User: How does a binder grip a surface where greasy side chains sit among charged and polar ones? The target is a Ni,Fe-hydrogenase maturation factor from Thermoproteaceae, and the design is a 75-residue minibinder.

Target: MRVLVGYIGYLFKGDCAVGLRAGELLRGRGVEAVELSGDVFTMVDELMKLKPEKLILVGAAQRGRRPGAVEVYKFTPRSFGSPLEINDALRPSLEGRISLEDLLIGLSVLGRPTDEIYVVECEPPRPDPVVGLSPEGEKCAEELAKRAEELYVQA

Starting binder: GKFKLKVKGKTYSFEADTPMQKLLAQVLLYVQENADDMSEEDKRFFRKFLNFFKRQLPDDPDAQEAIDEILELLN

The predicted pose of the binder on its target:
Amino acid sequence: MRVLVGYIGYLFKGDCAVGLRAGELLRGRGVEAVELSGDVFTMVDELMKLKPEKLILVGAAQRGRRPGAVEVYKFTPRSFGSPLEINDALRPSLEGRISLEDLLIGLSVLGRPTDEIYVVECEPPRPDPVVGLSPEGEKCAEELAKRAEELYVQA
Amino acid sequence: GKFKLKVKGKTYSFEADTPMQKLLAQVLLYVQENADDMSEEDKRFFRKFLNFFKRQLPDDPDAQEAIDEILELLN
């Protein structure tokens, strides 16, 4: 069974880059992990071409949780009522935002390479417009890599 | 079922059975009805969206042609 980690992050927004560090750690451990970048259409196109049987998505997501909180769950597609609602939801991606939240909307709307999609996300402790992870962000990245690796070997 | 779209007096028809095909049909109708009122940002979004459909449906010439006609409304 082909298992793939897709990691995503934005280097210039502080701890929103934790997924990039987690991806480095995972690749260093021999995990098949690829960086997802670009707008949501580009990222979904890439995943549809790669055609993994199990997909593990790793990154930061701002959801108002406790800073550094890590959550692991199986992805369930969200419904959208109209093209206008989809346009509104994906506008930040077209304006240059690179985020796990936008990718999950894209996977809900545009299609999925598999039904076996898992998300390993953290609340970024410091999403400030700077380069570099905080000490709290480094701990997040390590936990993200650990949790993603656990899912990766479960197959 | 068959989805039909009339543009400039010509009718375009393609299968709309899968979720992707049904979404394409919704997007084509929405753009046809609303292009004159769209901002440049909205036009840019729907151009990218329709080009995504073209990449996902390479072997459907009727869908390709319908998409191309609707893309003209976004210029």

Model: It has to cover the nonpolar patches without stranding polar groups away from water. The target's largely helical site presents F41, P83, I86, L94, V109 and L110 alongside D39, D45, N87 and R91, and the binder meets it with two helices. All structures and binding effects here are computed from models, not measured.

User: Binder F52, in helix 2, rests against target F41, V44, D45 and L110. Does F52L gain or lose affinity relative to the start?

Model: Neither, by prediction, so F52 stays. Leucine keeps those contacts except V44. Binder Q56 loses its hydrogen bond to target D45, while binder M20 and Q26 pick up contacts. A smaller hydrophobe seems adequate here.

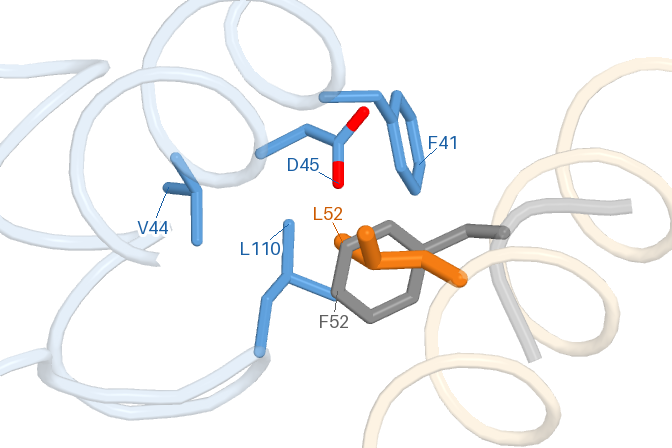
F52L beside target F41, V44, D45 and L110, with the old side chain gray, the new one orange and target residues blue. Dashes in these pictures mark polar contacts in a single prediction; the discussion ignores those that don't recur across predictions.

User: At that same position, would F52R bind better or worse?

Model: Worse, in the prediction. The model cannot place this variant with confidence, so there are no contacts to interpret. Arginine might seem a partner for target D45, but its charge probably suits the otherwise greasy patch poorly.

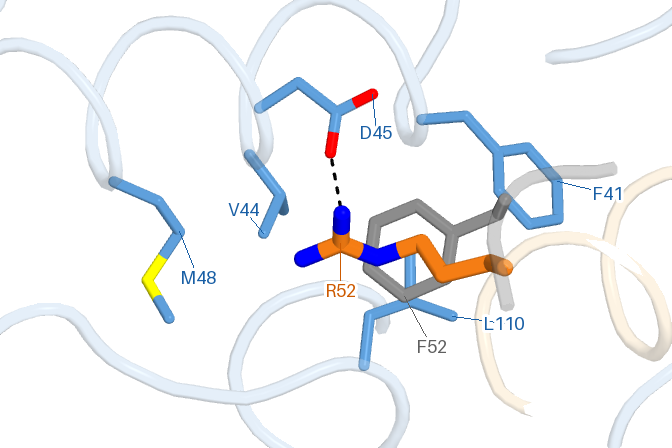
F52R with target F41, V44, D45, M48 and L110.

User: Binder D42, in helix 2, hydrogen-bonds to target N87 and forms a salt bridge with R91. What would you expect from D42Y?

Model: Probably weaker binding. Tyrosine lies against target L84 and N87 and makes neither polar interaction. Binder R44 also loses its hydrogen bond to the target's L94 backbone, and binder F46 leaves target N87. The bulky ring may disturb the neighboring fit.

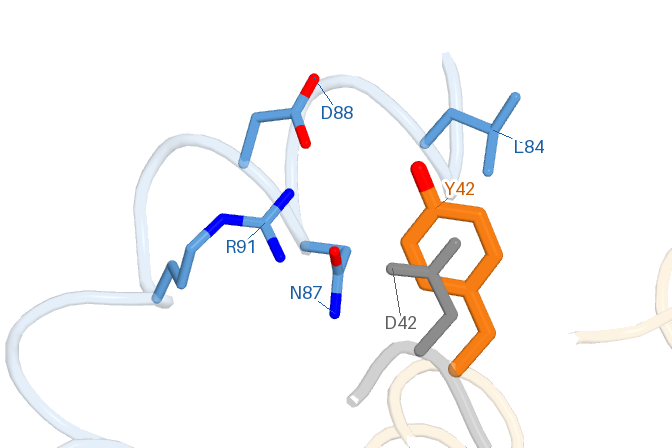
D42Y with target L84, N87, D88 and R91.

User: Binder F45, in helix 2, contacts target F41, I86, N87, L90 and L94. Verdict on F45V?

Model: Beneficial, as predicted, and this variant becomes the working design. Valine touches target N87, R91 and L94. Binder D42 now bonds to target N87 through a backbone hydrogen bond and sits near target D88. A compact hydrophobe may let the helix settle more comfortably, despite reaching less of the target.

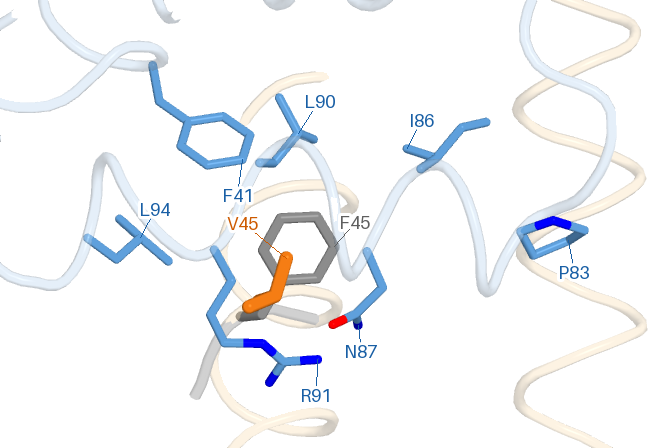
F45V with target F41, I86, N87, L90, R91 and L94.

User: Binder D42 still pairs with target R91, but also faces the like charge of D88. Can D42Q out-bind the working design?

Model: Yes, it is predicted to, and D42Q is carried forward. Glutamine keeps the contact and backbone hydrogen bond with target N87, while binder F49 loses touch with target I86. Removing the repulsion plausibly outweighs losing the salt bridge. Tyrosine was neutral too, but bulkier, and was tried with binder F45 still present.

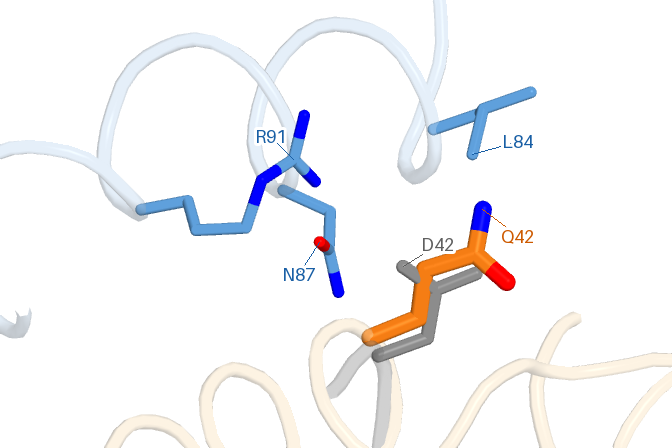
D42Q with target L84, N87 and R91.

User: Binder L24, in helix 1, has no consistent target contact. Does L24A gain or lose affinity?

Model: No gain or loss is predicted, and L24 stays. Alanine is also out of reach, which likely explains the tie. Elsewhere, binder F49 gains target V109, and binder Q56 loses its hydrogen bond to target D45.

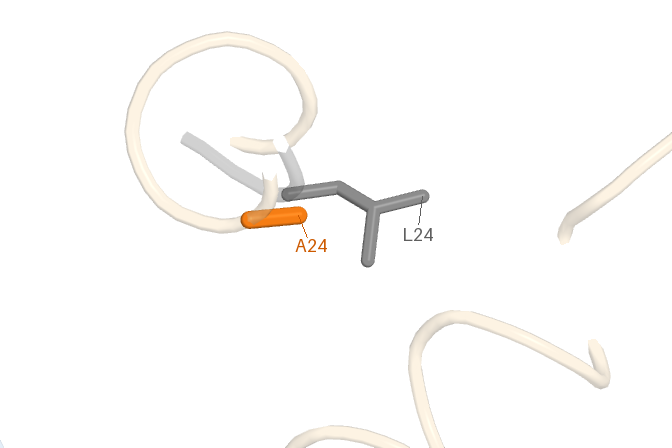
L24A, with no target residue close enough to draw.

User: Binder Q26, in helix 1, only grazes target P83. Is Q26M a better or worse binder to order?

Model: Its predicted binding is about the same, so Q26 remains. Methionine settles against the target's P83 ring, a reasonable nonpolar match, but the contact may be too peripheral to matter.

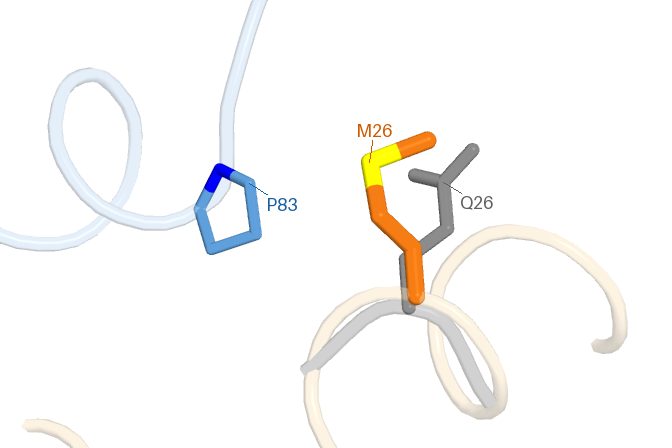
Q26M with target P83.

User: Binder L23, in helix 1, touches target I86 and V109. What should L23I do to binding?

Model: Probably strengthen it, and L23I joins the working design. Isoleucine keeps target V109 and gives up I86, so the contacts alone don't explain the gain. Branching nearer the backbone may simply fit better.

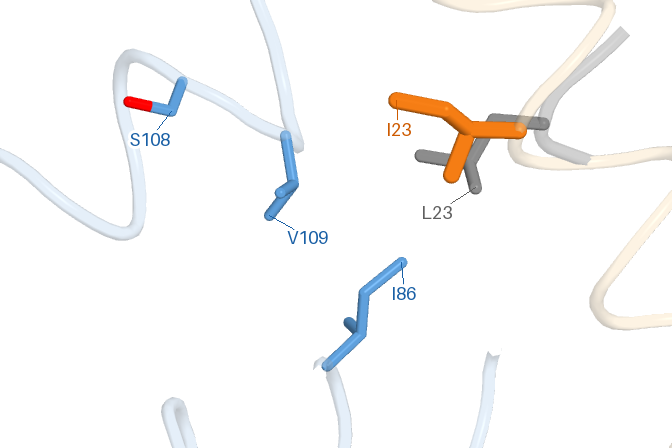
L23I with target I86, S108 and V109.

User: Binder M20, in helix 1, lies against target L110 and G111. Verdict on M20H?

Model: Neutral in the model, so M20 is kept. Histidine touches both of the same residues, suggesting that this spot by the target's loop accepts a more polar side chain.

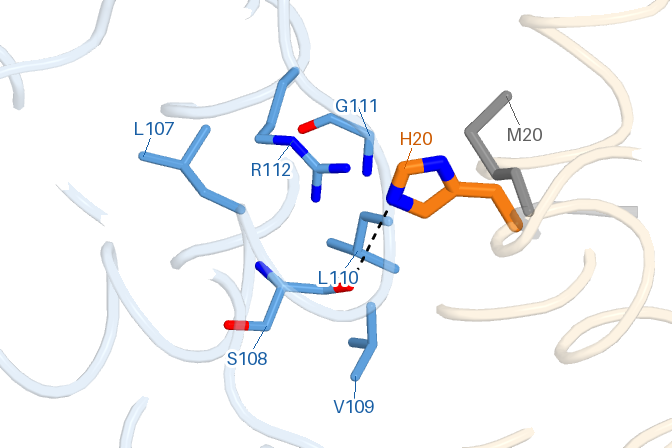
M20H with target V109, L110, G111 and R112.

User: Binder Q56, in helix 2, hydrogen-bonds to target D45. Can Q56R beat the working design?

Model: No, a tie is predicted, and Q56 stays. Arginine forms a salt bridge with target D45 and reaches M48. Binder R55 already pairs with that aspartate, so another positive charge may add little.

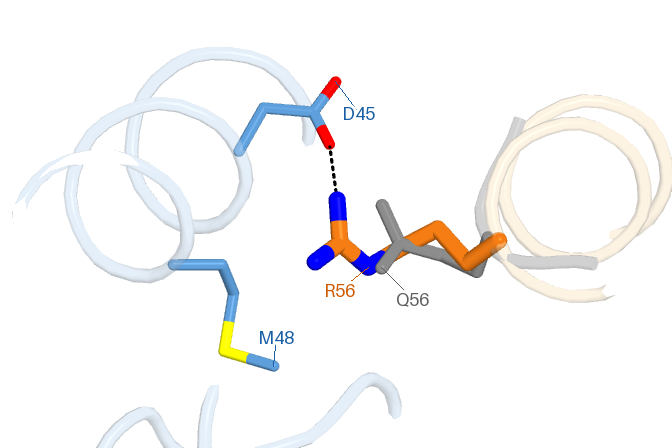
Q56R with target D45 and M48.

User: Binder R44, in helix 2, now just brushes target L94. Does R44H raise or lower affinity?

Model: Neither, by the prediction, and R44 remains. Histidine makes fuller contact with target L94, but binder V45 and K48 already cover that leucine, perhaps leaving little to gain.

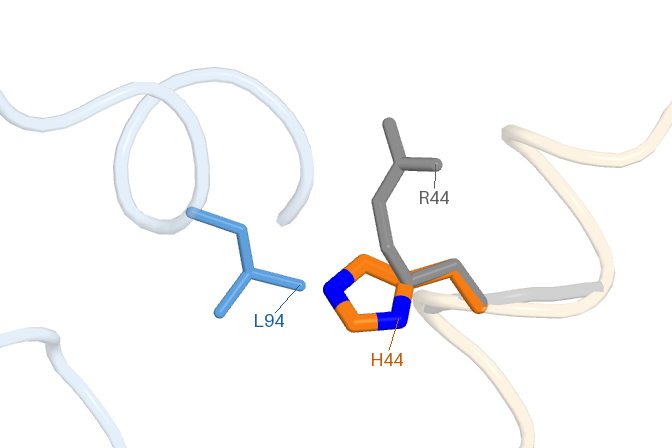
R44H with target L94.

User: Binder V45 sits against target N87, R91 and L94. Would V45D bind better or worse?

Model: Far worse, with a large predicted drop. The aspartate hydrogen-bonds to target N87, forms a salt bridge with R91 and still touches L94. However, binder Q42 loses its hold on target N87 and binder M20 leaves target L110, though binder Y30 and F49 gain contacts. Stripping water from a carboxylate beside a leucine probably costs more than the new bonds repay.

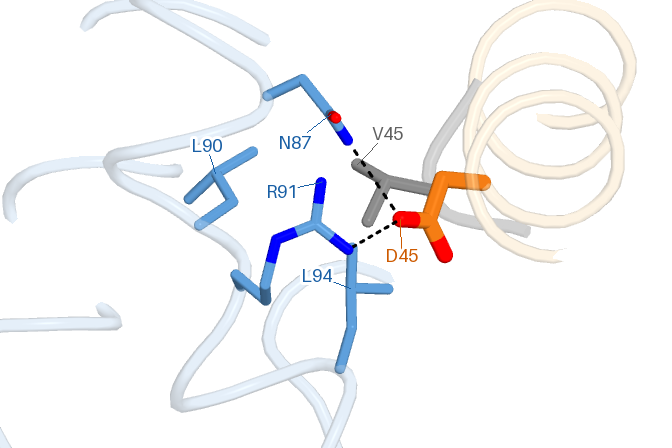
V45D with target N87, L90, R91 and L94.

User: Binder V27, in helix 1, rests on target P83. What do you expect of V27D?

Model: Probably much weaker binding. Aspartate scarcely reaches target P83. Binder M20 slips off target L110, binder Q42 shifts from target N87 toward L84, and binder F49 gains target L90 and V109. The proline ring offers a charge no partner, which likely unsettles the interface.

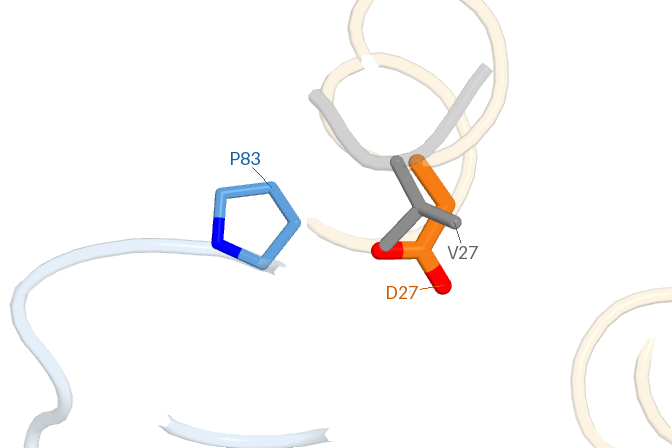
V27D with target P83.

User: Binder F53, in helix 2, contacts target L110. Verdict on F53Y?

Model: Predicted to be neutral, so F53 stays. Tyrosine keeps target L110 and adds a hydrogen bond to the V109 backbone, while binder F49 gains target L90. The new bond may only replace those the hydroxyl would make with water.

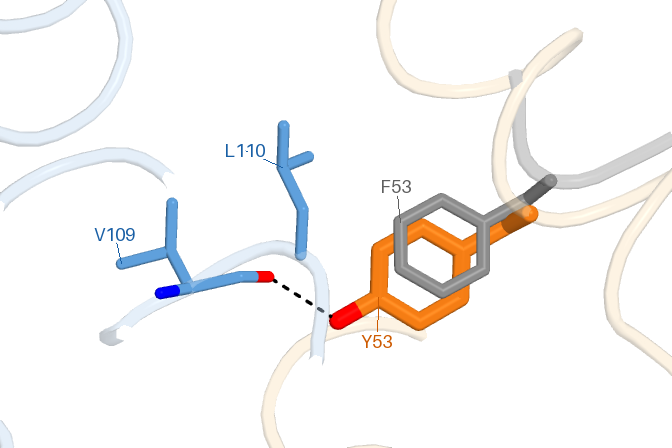
F53Y with target V109 and L110.

User: Binder E41, in helix 2, sits near the like charge of target E95. Can E41S out-bind the working design?

Model: No, they tie in the prediction, and E41 is retained. Serine removes that repulsion and hydrogen-bonds to target R91. Water may screen this spot enough that neither matters much.

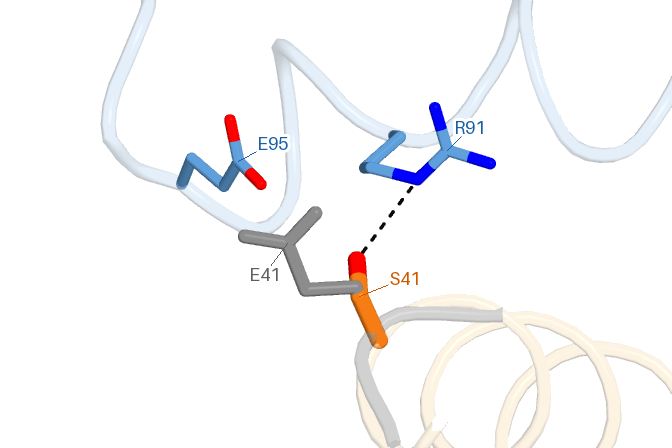
E41S with target R91 and E95.

User: Binder Y30, in helix 1, leans on target P83. Does Y30F gain or lose affinity?

Model: Neither is predicted, so Y30 remains. Phenylalanine meets target P83 as well, suggesting that the ring makes the contact and the hydroxyl is dispensable.

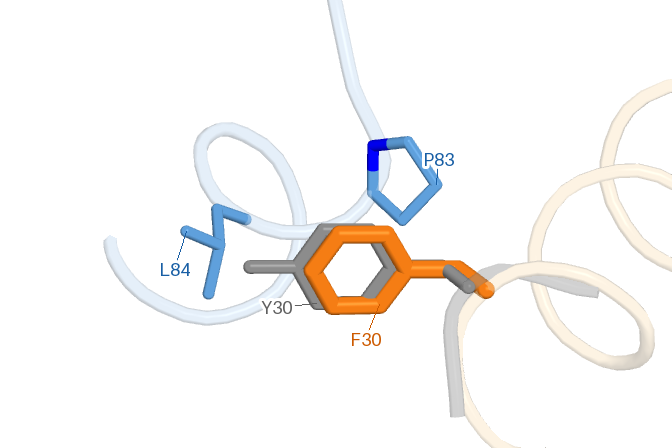
Y30F with target P83 and L84.

User: Back at binder Q56 and its hydrogen bond to target D45, is Q56K better or worse?

Model: About the same in predicted binding, and Q56 stays. Lysine forms a salt bridge with target D45, as arginine does. A neutral hydrogen-bond donor seems to serve as well as either cation.

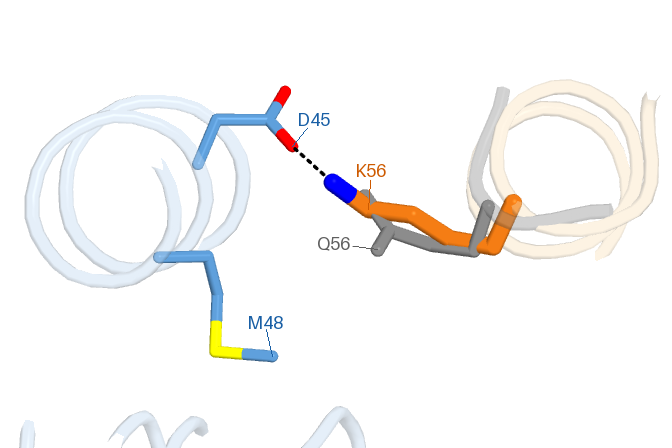
Q56K with target D45 and M48.

User: What would you expect from E41D, which shortens the binder's acid near target E95?

Model: Probably no change, so E41 is kept. Aspartate is no longer close to target E95 and makes only glancing contact with R91. Together with the serine result, this suggests a position that contributes little.

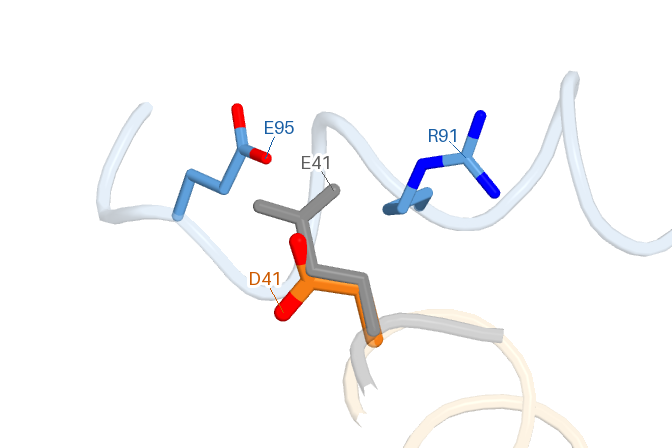
E41D with target R91 and E95.

User: Verdict on V27I, at the binder valine resting on target P83?

Model: Neutral by prediction, leaving V27 in place. Isoleucine keeps target P83 and also reaches I86. Given the aspartate result, nonpolar character seems to matter here more than extra size.

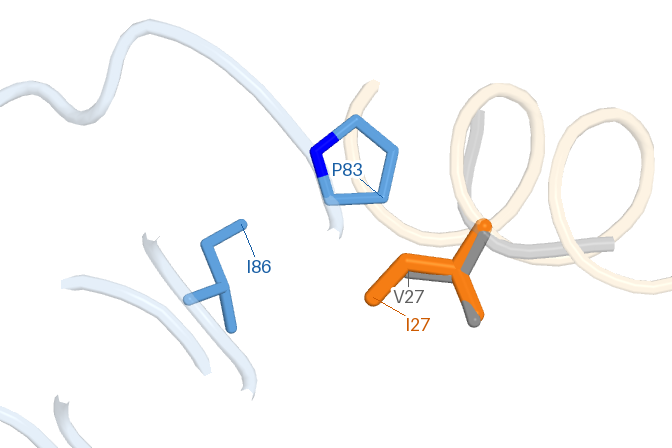
V27I with target P83 and I86.

User: Which design comes out best overall?

Model: The one carrying F45V, D42Q and L23I. It is predicted to bind far better than the start, with a confidently modelled interface.

Final binder: GKFKLKVKGKTYSFEADTPMQKILAQVLLYVQENADDMSEEQKRVFRKFLNFFKRQLPDDPDAQEAIDEILELLN

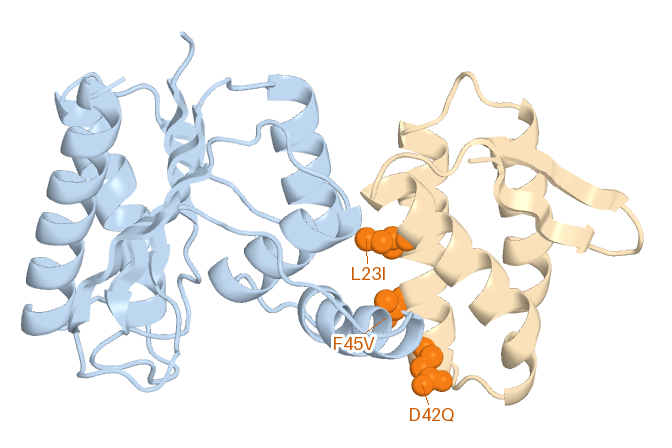
The final complex, with the target pale blue, the binder pale orange and the side chains that differ from the start as orange spheres.

User: So what does this target want from a binder?

Model: The predictions favor a nonpolar core with well-fitted shapes. That means a compact valine at binder 45 against target N87, R91 and L94, isoleucine at binder 23 against target V109, and valine or isoleucine at binder 27 over target P83. Binder 52 takes phenylalanine or leucine against target F41 and L110, while binder 30 and 53 accept either phenylalanine or tyrosine.

Around that core, they favor glutamine at binder 42, beside target N87 and D88, and accept glutamine, arginine or lysine at binder 56 opposite target D45. Binder F46, K48, F49 and R55 also carry the modelled interface, but were never varied.

The predictions disfavor aspartate at binder 27 or 45, arginine at 52 and tyrosine at 42. Added contacts, hydrogen bonds and salt bridges are no guarantee of stronger predicted binding, since each edit that is kept changes shape or removes a charge.